# Editing a nanobody against an Asgard winged helix-turn-helix regulator

The starting design was a nanobody (VHH) that sat with its CDR2 and CDR3 loops against a winged helix-turn-helix transcriptional regulator from the Asgard group.

Target sequence: MSDEDLEAWRKRALEKNPQRDPLDEHRRALRAMQNPIRREIISMLKEEALSTDELAKSLNLDEKTLQYHLQFLKDIFFIKIEGNIVDLTPPGVAYARKVLE

Starting nanobody: QWQLVESGGGLVQAGGSLRLSCTASGFTVSTRIMGWYRQTAGNEREWVAFILILGLTNYADSVKGRFTISRDNAKNTVYLQMNSLKPEDTAVYYCAARLFRGRGSPGPNNLYWGQGTPVTVSS

Backbone model:
């Protein structure tokens, strides 16, 4: 995924919600990604989209605790969830490439 | 082709220690979730520990505080340090690697297994 794909995603997101504050979102992302469980989730999703069951088993978490962490990642726009399947968004991919590598 | 080779099992007295090793070939251990399982006769394999891609570790309650999973990326090897061993830790210990299935391939959690190394803890 290129830097242009990320910028296109950001432009569309701002058009949908002009009240977004990108600096506040950046600060929230930095705080959310200090947690090692959430960093591991992003690293696993870098390899492939995963079900919530697969994430819970791999992290040894109950469903409630997993959903807590997923909500943080969803709030910073790093993941998208469709049914039980969790996958990275363009910002999530960018984080995985630039920071976790 | 992938291979996982466990070693370090044996007979040890209760209270003692053993260090299991699992050396991988065909893939790099730091790109996978690696784990240890154990099995007694007539039972399903029981999860013991995982080490995740970035190094976070998780343990079954029965071994927390006594067992430590680690890896040495230079040797492509995962370890299980087992301290304060109890007779109930007697089992065949298996190294495992999480297989990634790719998108659109539903199914159960898939693990690639080693051959196992037996551990006997005498009282």
């Amino acid at each position: 995924m290129s830097d242009e794909d990320l910028e296109a995603w950001r432009k569309r997101a701002l058009e949908k919600n002009p009240q977004r504050d990108p600096l506040d979102e950046h600060r929230r992302a930095l705080r959310a990604m200090q947690n090692p469980i959430r960093r591991e989730i992003i690293s696993m999703l870098k390899e492939e989209a995963l079900s919530t069951d697969e994430l819970a088993k791999s992290l040894n978490l109950d469903e409630k605790t997993l959903q807590y962490h997923l909500q943080f990642l969803k709030d910073i726009f790093f993941i998208k969830i469709e049914g039980n399947i969790v996958d990275l968004t363009p910002p999530g991919v960018a984080y995985a490439r630039k920071v976790l590598e | 082709q992938w291979q996982l080779v466990e070693s370090g099992g044996g007979l040890v007295q209760a209270g003692g220690s053993l260090r299991l090793s699992c050396t991988a070939s065909g893939f790099t251990v730091s790109t996978r979730i690696m784990g240890w399982y154990r099995q007694t006769a007539g039972n399903e394999r029981e999860w013991v520990a995982f080490i995740l891609i970035l190094g976070l570790t998780n343990y079954a309650d029965s071994v927390k505080g006594r067992f430590t999973i680690s890896r040495d990326n230079a040797k492509n090897t995962v370890y299980l340090q087992m301290n304060s061993l109890k007779p109930e830790d007697t089992a065949v210990y298996y190294c495992a690697a999480r297989l990634f299935r790719g998108r659109g391939s539903p199914g159960p959690n898939n693990l690639y297994w080693g051959q196992g190394t037996p551990v006997t803890v005498s009282s």

Residues are numbered sequentially along each chain, not by an antibody scheme. All effects on binding described here come from predicted structures, not from laboratory measurements.

In CDR2, the backbone from Ile53 to Leu56 hydrogen-bonded to target Glu40, while the loop's aliphatic side chains covered the surrounding helix. Binder Trp47, Phe50 and Asn58 met the target from Ser58 to Asn60. CDR3 lay across target Glu47 and Glu48, with arginines reaching Glu54 and Asp87. Each step edited the incumbent, the best design up to that point.

## Step 1: R98K

With R98K in CDR3, the modelled interface improved. Arg98 had hydrogen-bonded to target Ser58; lysine kept that bond and added a salt bridge to Glu54 on the same helix. Both side chains are positive, so the shorter lysine probably placed its charge more suitably. This design became the incumbent.

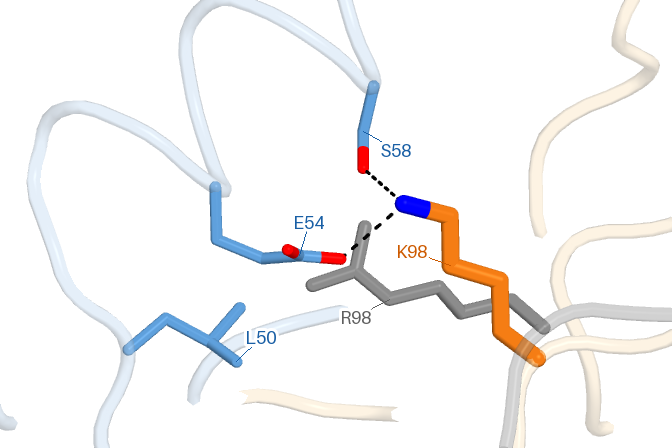
R98K is shown with the old side chain in gray, the new one in orange, and target Leu50, Glu54 and Ser58 in blue. Throughout, dashed lines are the polar contacts of just the one model drawn; a bond that most other predictions lack is treated as absent in the text.

## Step 2: I53L/P106I

The pair I53L/P106I improved the modelled interface. In CDR2, Leu53 behaved like isoleucine, resting against target Ser43 and Met44 while its backbone bonded to Glu40. In CDR3, Pro106 had made no lasting contact, whereas Ile106 reached Ile85 on a target strand. That hydrophobic pairing is a plausible source of the gain, although neither edit was tested alone. Both were carried forward.

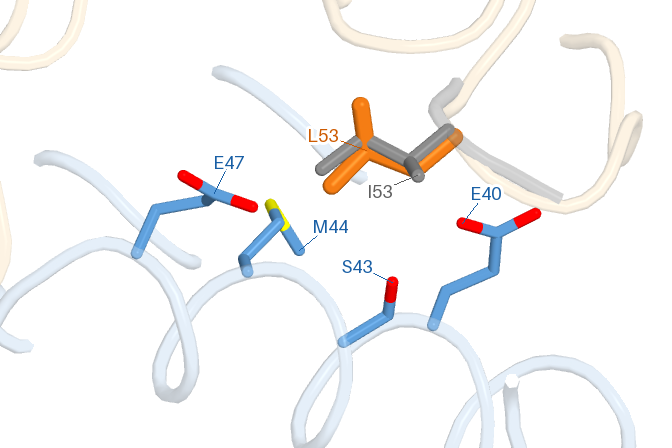
I53L is shown beside target Glu40, Ser43, Met44 and Glu47.

## Step 3: P108T/N109G

After P108T/N109G in CDR3, the modelled interface improved. Pro108 had only grazed target Glu48, while Asn109 had hydrogen-bonded to it and leaned on Glu54. Their replacements merely brushed Glu54, but nearby binder Gly107 gained a backbone-to-backbone hydrogen bond with target Ala49. Removing a proline and adding a glycine may have freed the loop to settle there. The edits entered the incumbent together.

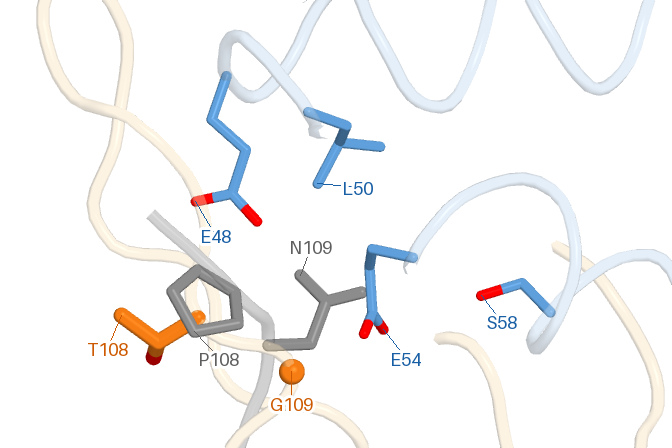
P108T and N109G appear with target Glu48, Leu50, Glu54 and Ser58.

## Step 4: L52V/S105Y

The modelled interface deteriorated with L52V/S105Y. In CDR2, Val52 kept leucine's contacts with target Glu40 and Leu59 and added Met44, and binder Asn58 now nestled against Leu59. In CDR3, Tyr105 retained serine's backbone bond to target Ala49. These contacts did not explain the decline, and the incumbent stood.

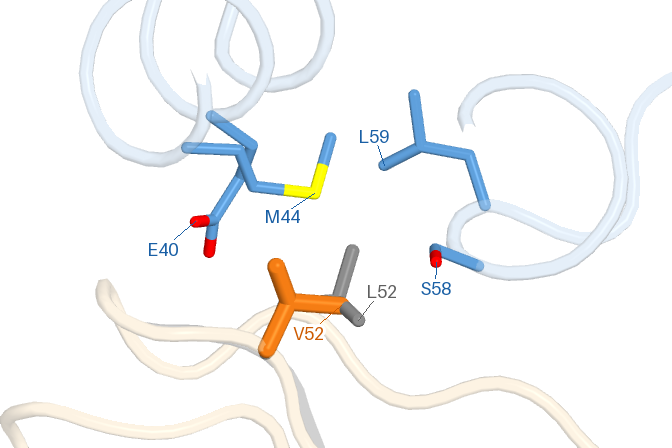
L52V is drawn among target Glu40, Met44, Ser58 and Leu59.

## Step 5: I33L/G109N

Combining I33L with G109N made the modelled interface deteriorate sharply. In CDR1, Ile33 had rested on target Met44, but leucine met Ser58 instead, and binder Lys98 lost its hydrogen bond to that serine. In CDR3, the restored Asn109 made a backbone bond to target Glu54. Either the lost hydrophobic pairing or the loss of glycine's flexibility could have been responsible. Neither edit was kept.

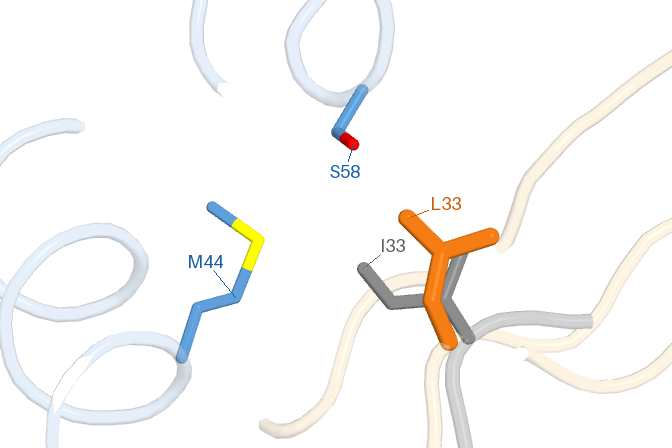
I33L is shown with target Met44 and Ser58.

## Step 6: T108S

T108S left the modelled interface essentially unchanged. Thr108 in CDR3 had only skimmed target Glu54, and serine made no persistent contact, suggesting that threonine's methyl group contributed little. The incumbent kept Thr108.

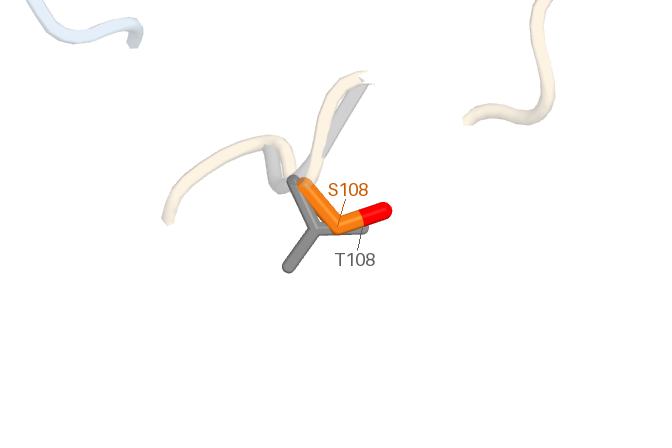
T108S is shown with no target residue near enough to draw.

## Step 7: F50D

Under F50D in CDR2, the modelled interface deteriorated greatly. The phenylalanine ring had lain against target Ser58, which aspartate scarcely reached. Binder Trp47 and Tyr59 also lost their contacts with target Asn60, and binder Asn58 lost its bond to the backbone of target Leu59. The ring probably supported this whole patch in a way that a small, charged side chain could not. Phe50 stayed.

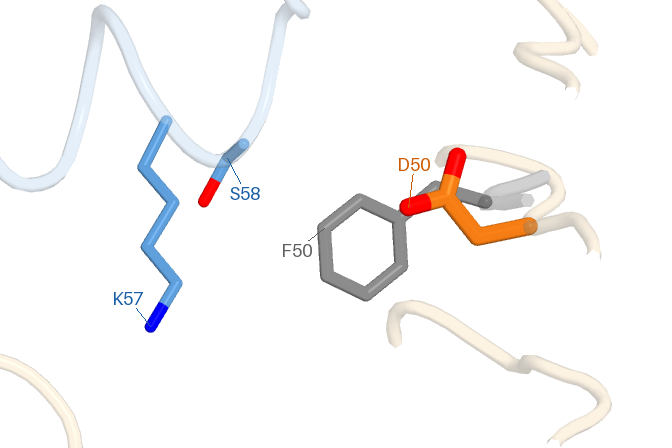
F50D appears beside target Lys57 and Ser58.

## Step 8: F100Y/G102Y

F100Y/G102Y in CDR3 brought a large deterioration in the modelled interface. Tyr100 covered target Glu47 and Glu48 as phenylalanine had, but Tyr102 lost glycine's backbone bond to Glu48. The backbone pairings of binder Arg103 with target Glu47 and binder Ser105 with target Ala49 also disappeared. Bulk at position 102 may have distorted the loop, though its effect was not isolated. The pair was discarded.

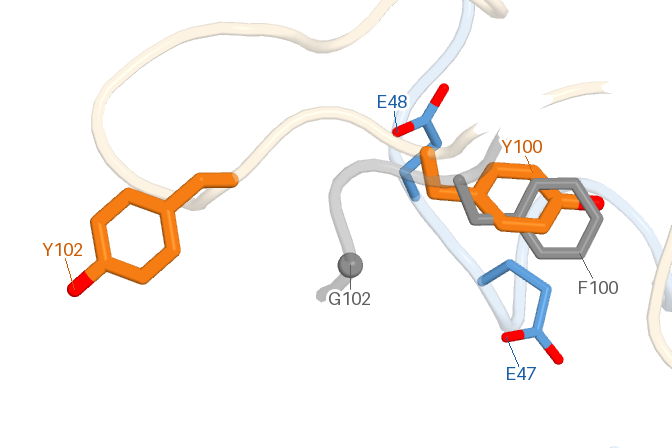
F100Y and G102Y are drawn with target Glu47 and Glu48.

## Step 9: G55S

The modelled interface held level after G55S in CDR2. Serine made the same backbone hydrogen bond to target Glu40 as glycine, so there appeared to be room for a small side chain but no benefit from it. Gly55 remained.

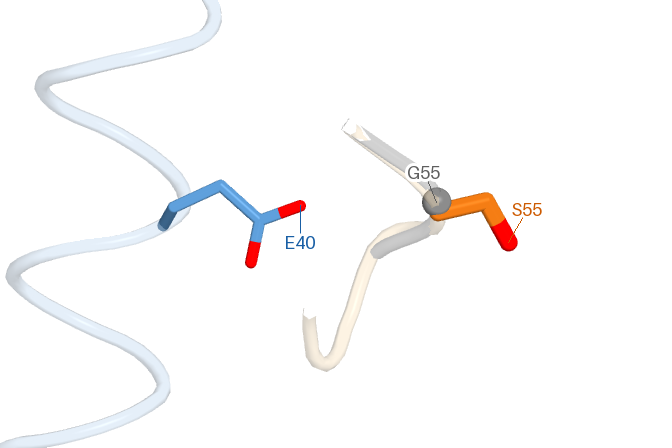
G55S is shown next to target Glu40.

## Step 10: Y59D/G102A

With Y59D/G102A, the modelled interface deteriorated severely. In CDR2, Asp59 lost tyrosine's backbone bond to target Asn60. In CDR3, Ala102 exchanged glycine's bond to target Glu48 for glancing contact with Glu48 and Glu54. The nanobody shifted, its Lys98 losing the salt bridge to target Glu54 and its Arg103 the bonds to target Leu45 and Glu47. Either edit might have caused the movement, and both were dropped.

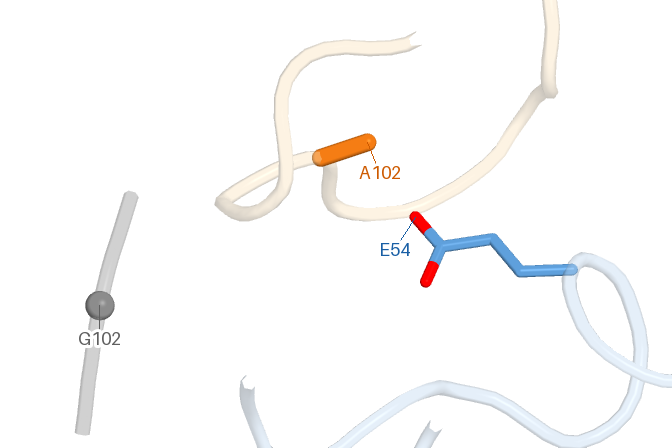
G102A is shown near target Glu54, with the old binder laid onto the new pose.

## Step 11: K98T/R103H

The CDR3 edits K98T/R103H caused the modelled interface to deteriorate markedly. Thr98 lost lysine's links to target Glu54 and Ser58. His103 lost arginine's salt bridge to target Asp87 and its bonds to the backbone of Leu45 and Glu47. Both replacements are shorter and largely uncharged, and so were presumably ill suited to this acidic surface. The incumbent was retained.

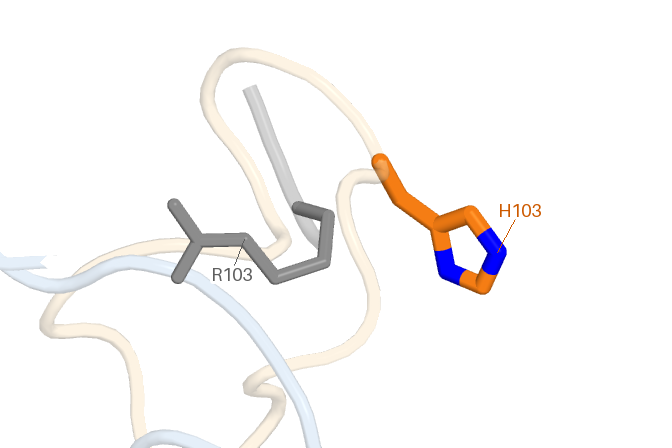
R103H is shown with the old binder superimposed on the new pose and no target residue close enough to draw.

## Step 12: R103N

R103N alone made the modelled interface deteriorate steeply. Asparagine kept none of arginine's contacts with target Leu45, Glu47 and Asp87. The losses spread: binder Ser105 no longer bonded to target Ala49, binder Leu52 left target Leu59, and binder Asn58 lost its bond to target Ser58. This single edit suggested that the long, positive arginine anchored CDR3 and helped to seat CDR2 as well. Arg103 was kept.

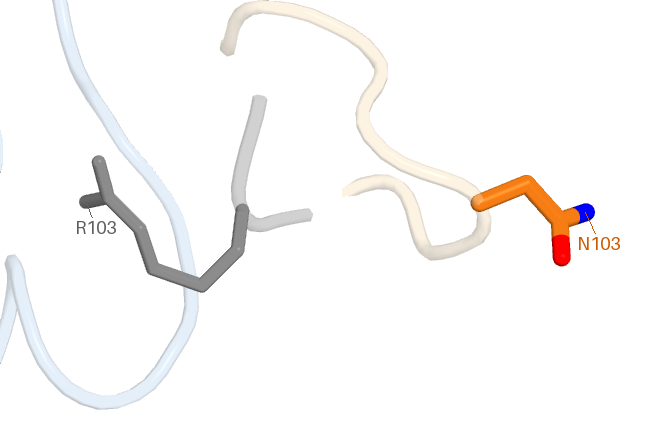
R103N appears with the old binder overlaid on the new pose and no target residue within drawing range.

## Step 13: S105R

S105R made no appreciable difference to the modelled interface. Arginine preserved serine's main-chain hydrogen bond with target Ala49 and added no salt bridge. This CDR3 position seemed to work through its backbone, and the incumbent kept serine.

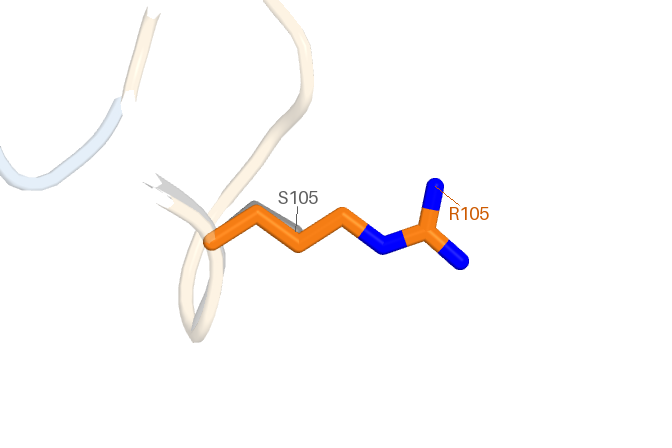
S105R is drawn without target residues, as none lay close enough.

## Step 14: R103T/G107P

The modelled interface deteriorated heavily with R103T/G107P in CDR3. Thr103 lost all of arginine's contacts. Pro107, which has no backbone amide hydrogen, lost glycine's bond to target Ala49 and only brushed Glu48, Ser51 and Glu54. Binder Leu52, Tyr59 and Ser105 lost contacts too. Given step 12, removing the arginine may have been enough, so the proline's own cost remained uncertain. Neither edit was adopted.

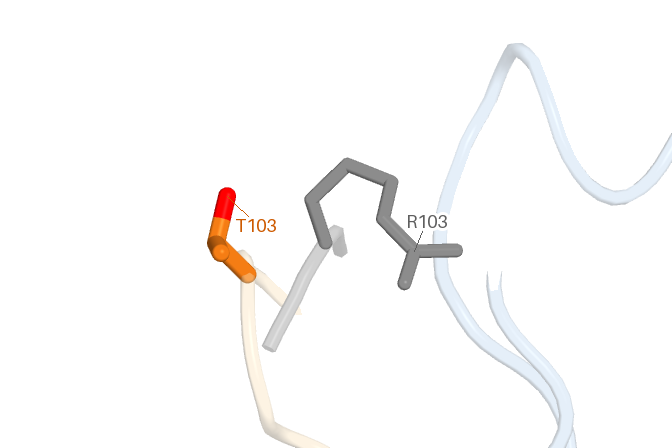
R103T is shown with the old binder placed on the new pose and no target residue near enough to include.

## Step 15: N58M

After N58M in CDR2, the modelled interface stayed about the same. Asparagine had bonded to the backbone of target Ser58 and Leu59 and touched Asn60. Methionine gave up those bonds and lay against Leu59 and Asn60, while binder Leu52 lost contact with Leu59. The new nonpolar contact may have offset the losses. Asn58 stayed in the incumbent.

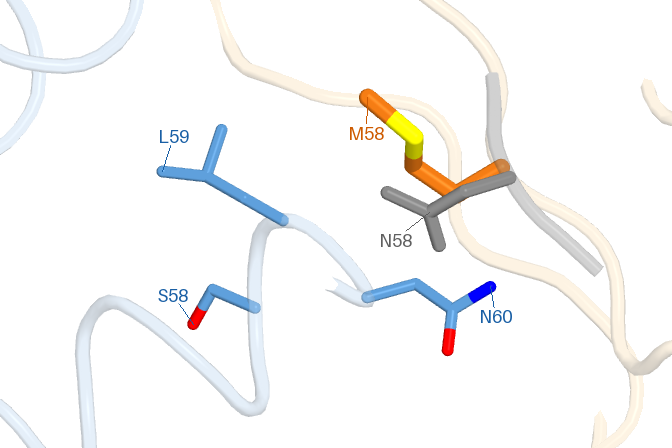
N58M appears alongside target Ser58, Leu59 and Asn60.

## Step 16: G109K

With G109K in CDR3, the modelled interface deteriorated sharply. Lysine pressed against target Glu54, which glycine had hardly reached, but formed no salt bridge. The contacts alone did not account for so large a decline. The loop may have needed glycine's small size or flexibility, a reading consistent with steps 3 and 5. The edit was rejected.

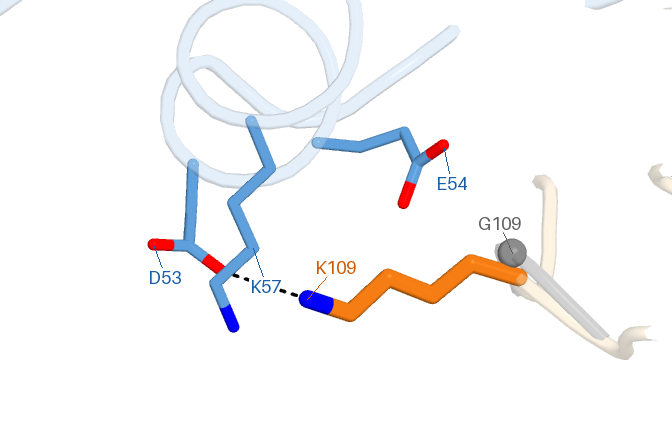
G109K is shown with target Asp53, Glu54 and Lys57.

## The final design: I53L/R98K/P106I/P108T/N109G

The best design overall was the incumbent established in step 3. Its modelled interface was greatly improved over the start and was predicted with confidence.

Final nanobody: QWQLVESGGGLVQAGGSLRLSCTASGFTVSTRIMGWYRQTAGNEREWVAFILLLGLTNYADSVKGRFTISRDNAKNTVYLQMNSLKPEDTAVYYCAAKLFRGRGSIGTGNLYWGQGTPVTVSS

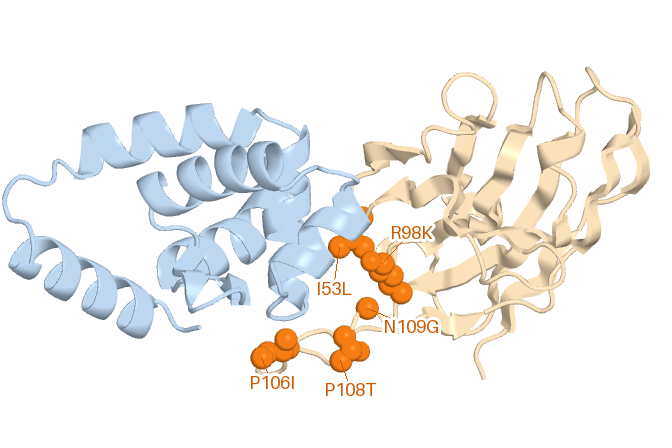
The whole final complex is shown with the target in pale blue, the binder in pale orange, and the side chains that differ from the start as orange spheres.

The predictions favored a binder that offered CDR2 backbone hydrogen bonds to target Glu40 and covered that helix with aliphatic side chains at binder positions 33, 52, 53, 54 and 56. Beside them, the binder's aromatic Phe50 appeared to support the patch from target Ser58 to Asn60. In CDR3, they favored long, positive side chains at particular sites: Lys98 for target Glu54, and Arg103 for target Asp87. The best design also set hydrophobic Ile106 against target Ile85, laid Phe100 over target Glu47 and Glu48, and bonded its CDR3 backbone to the target from Glu47 to Ala49, with glycines at binder positions 102, 107 and 109.

Binder positions 55, 58, 105 and 108 each tolerated a single edit without predicted gain. The predictions argued against shortening Arg103, replacing the ring at position 50 with an acid, or putting lysine at 109. Less certainly, because the evidence came from paired edits, they also argued against giving position 102 a side chain.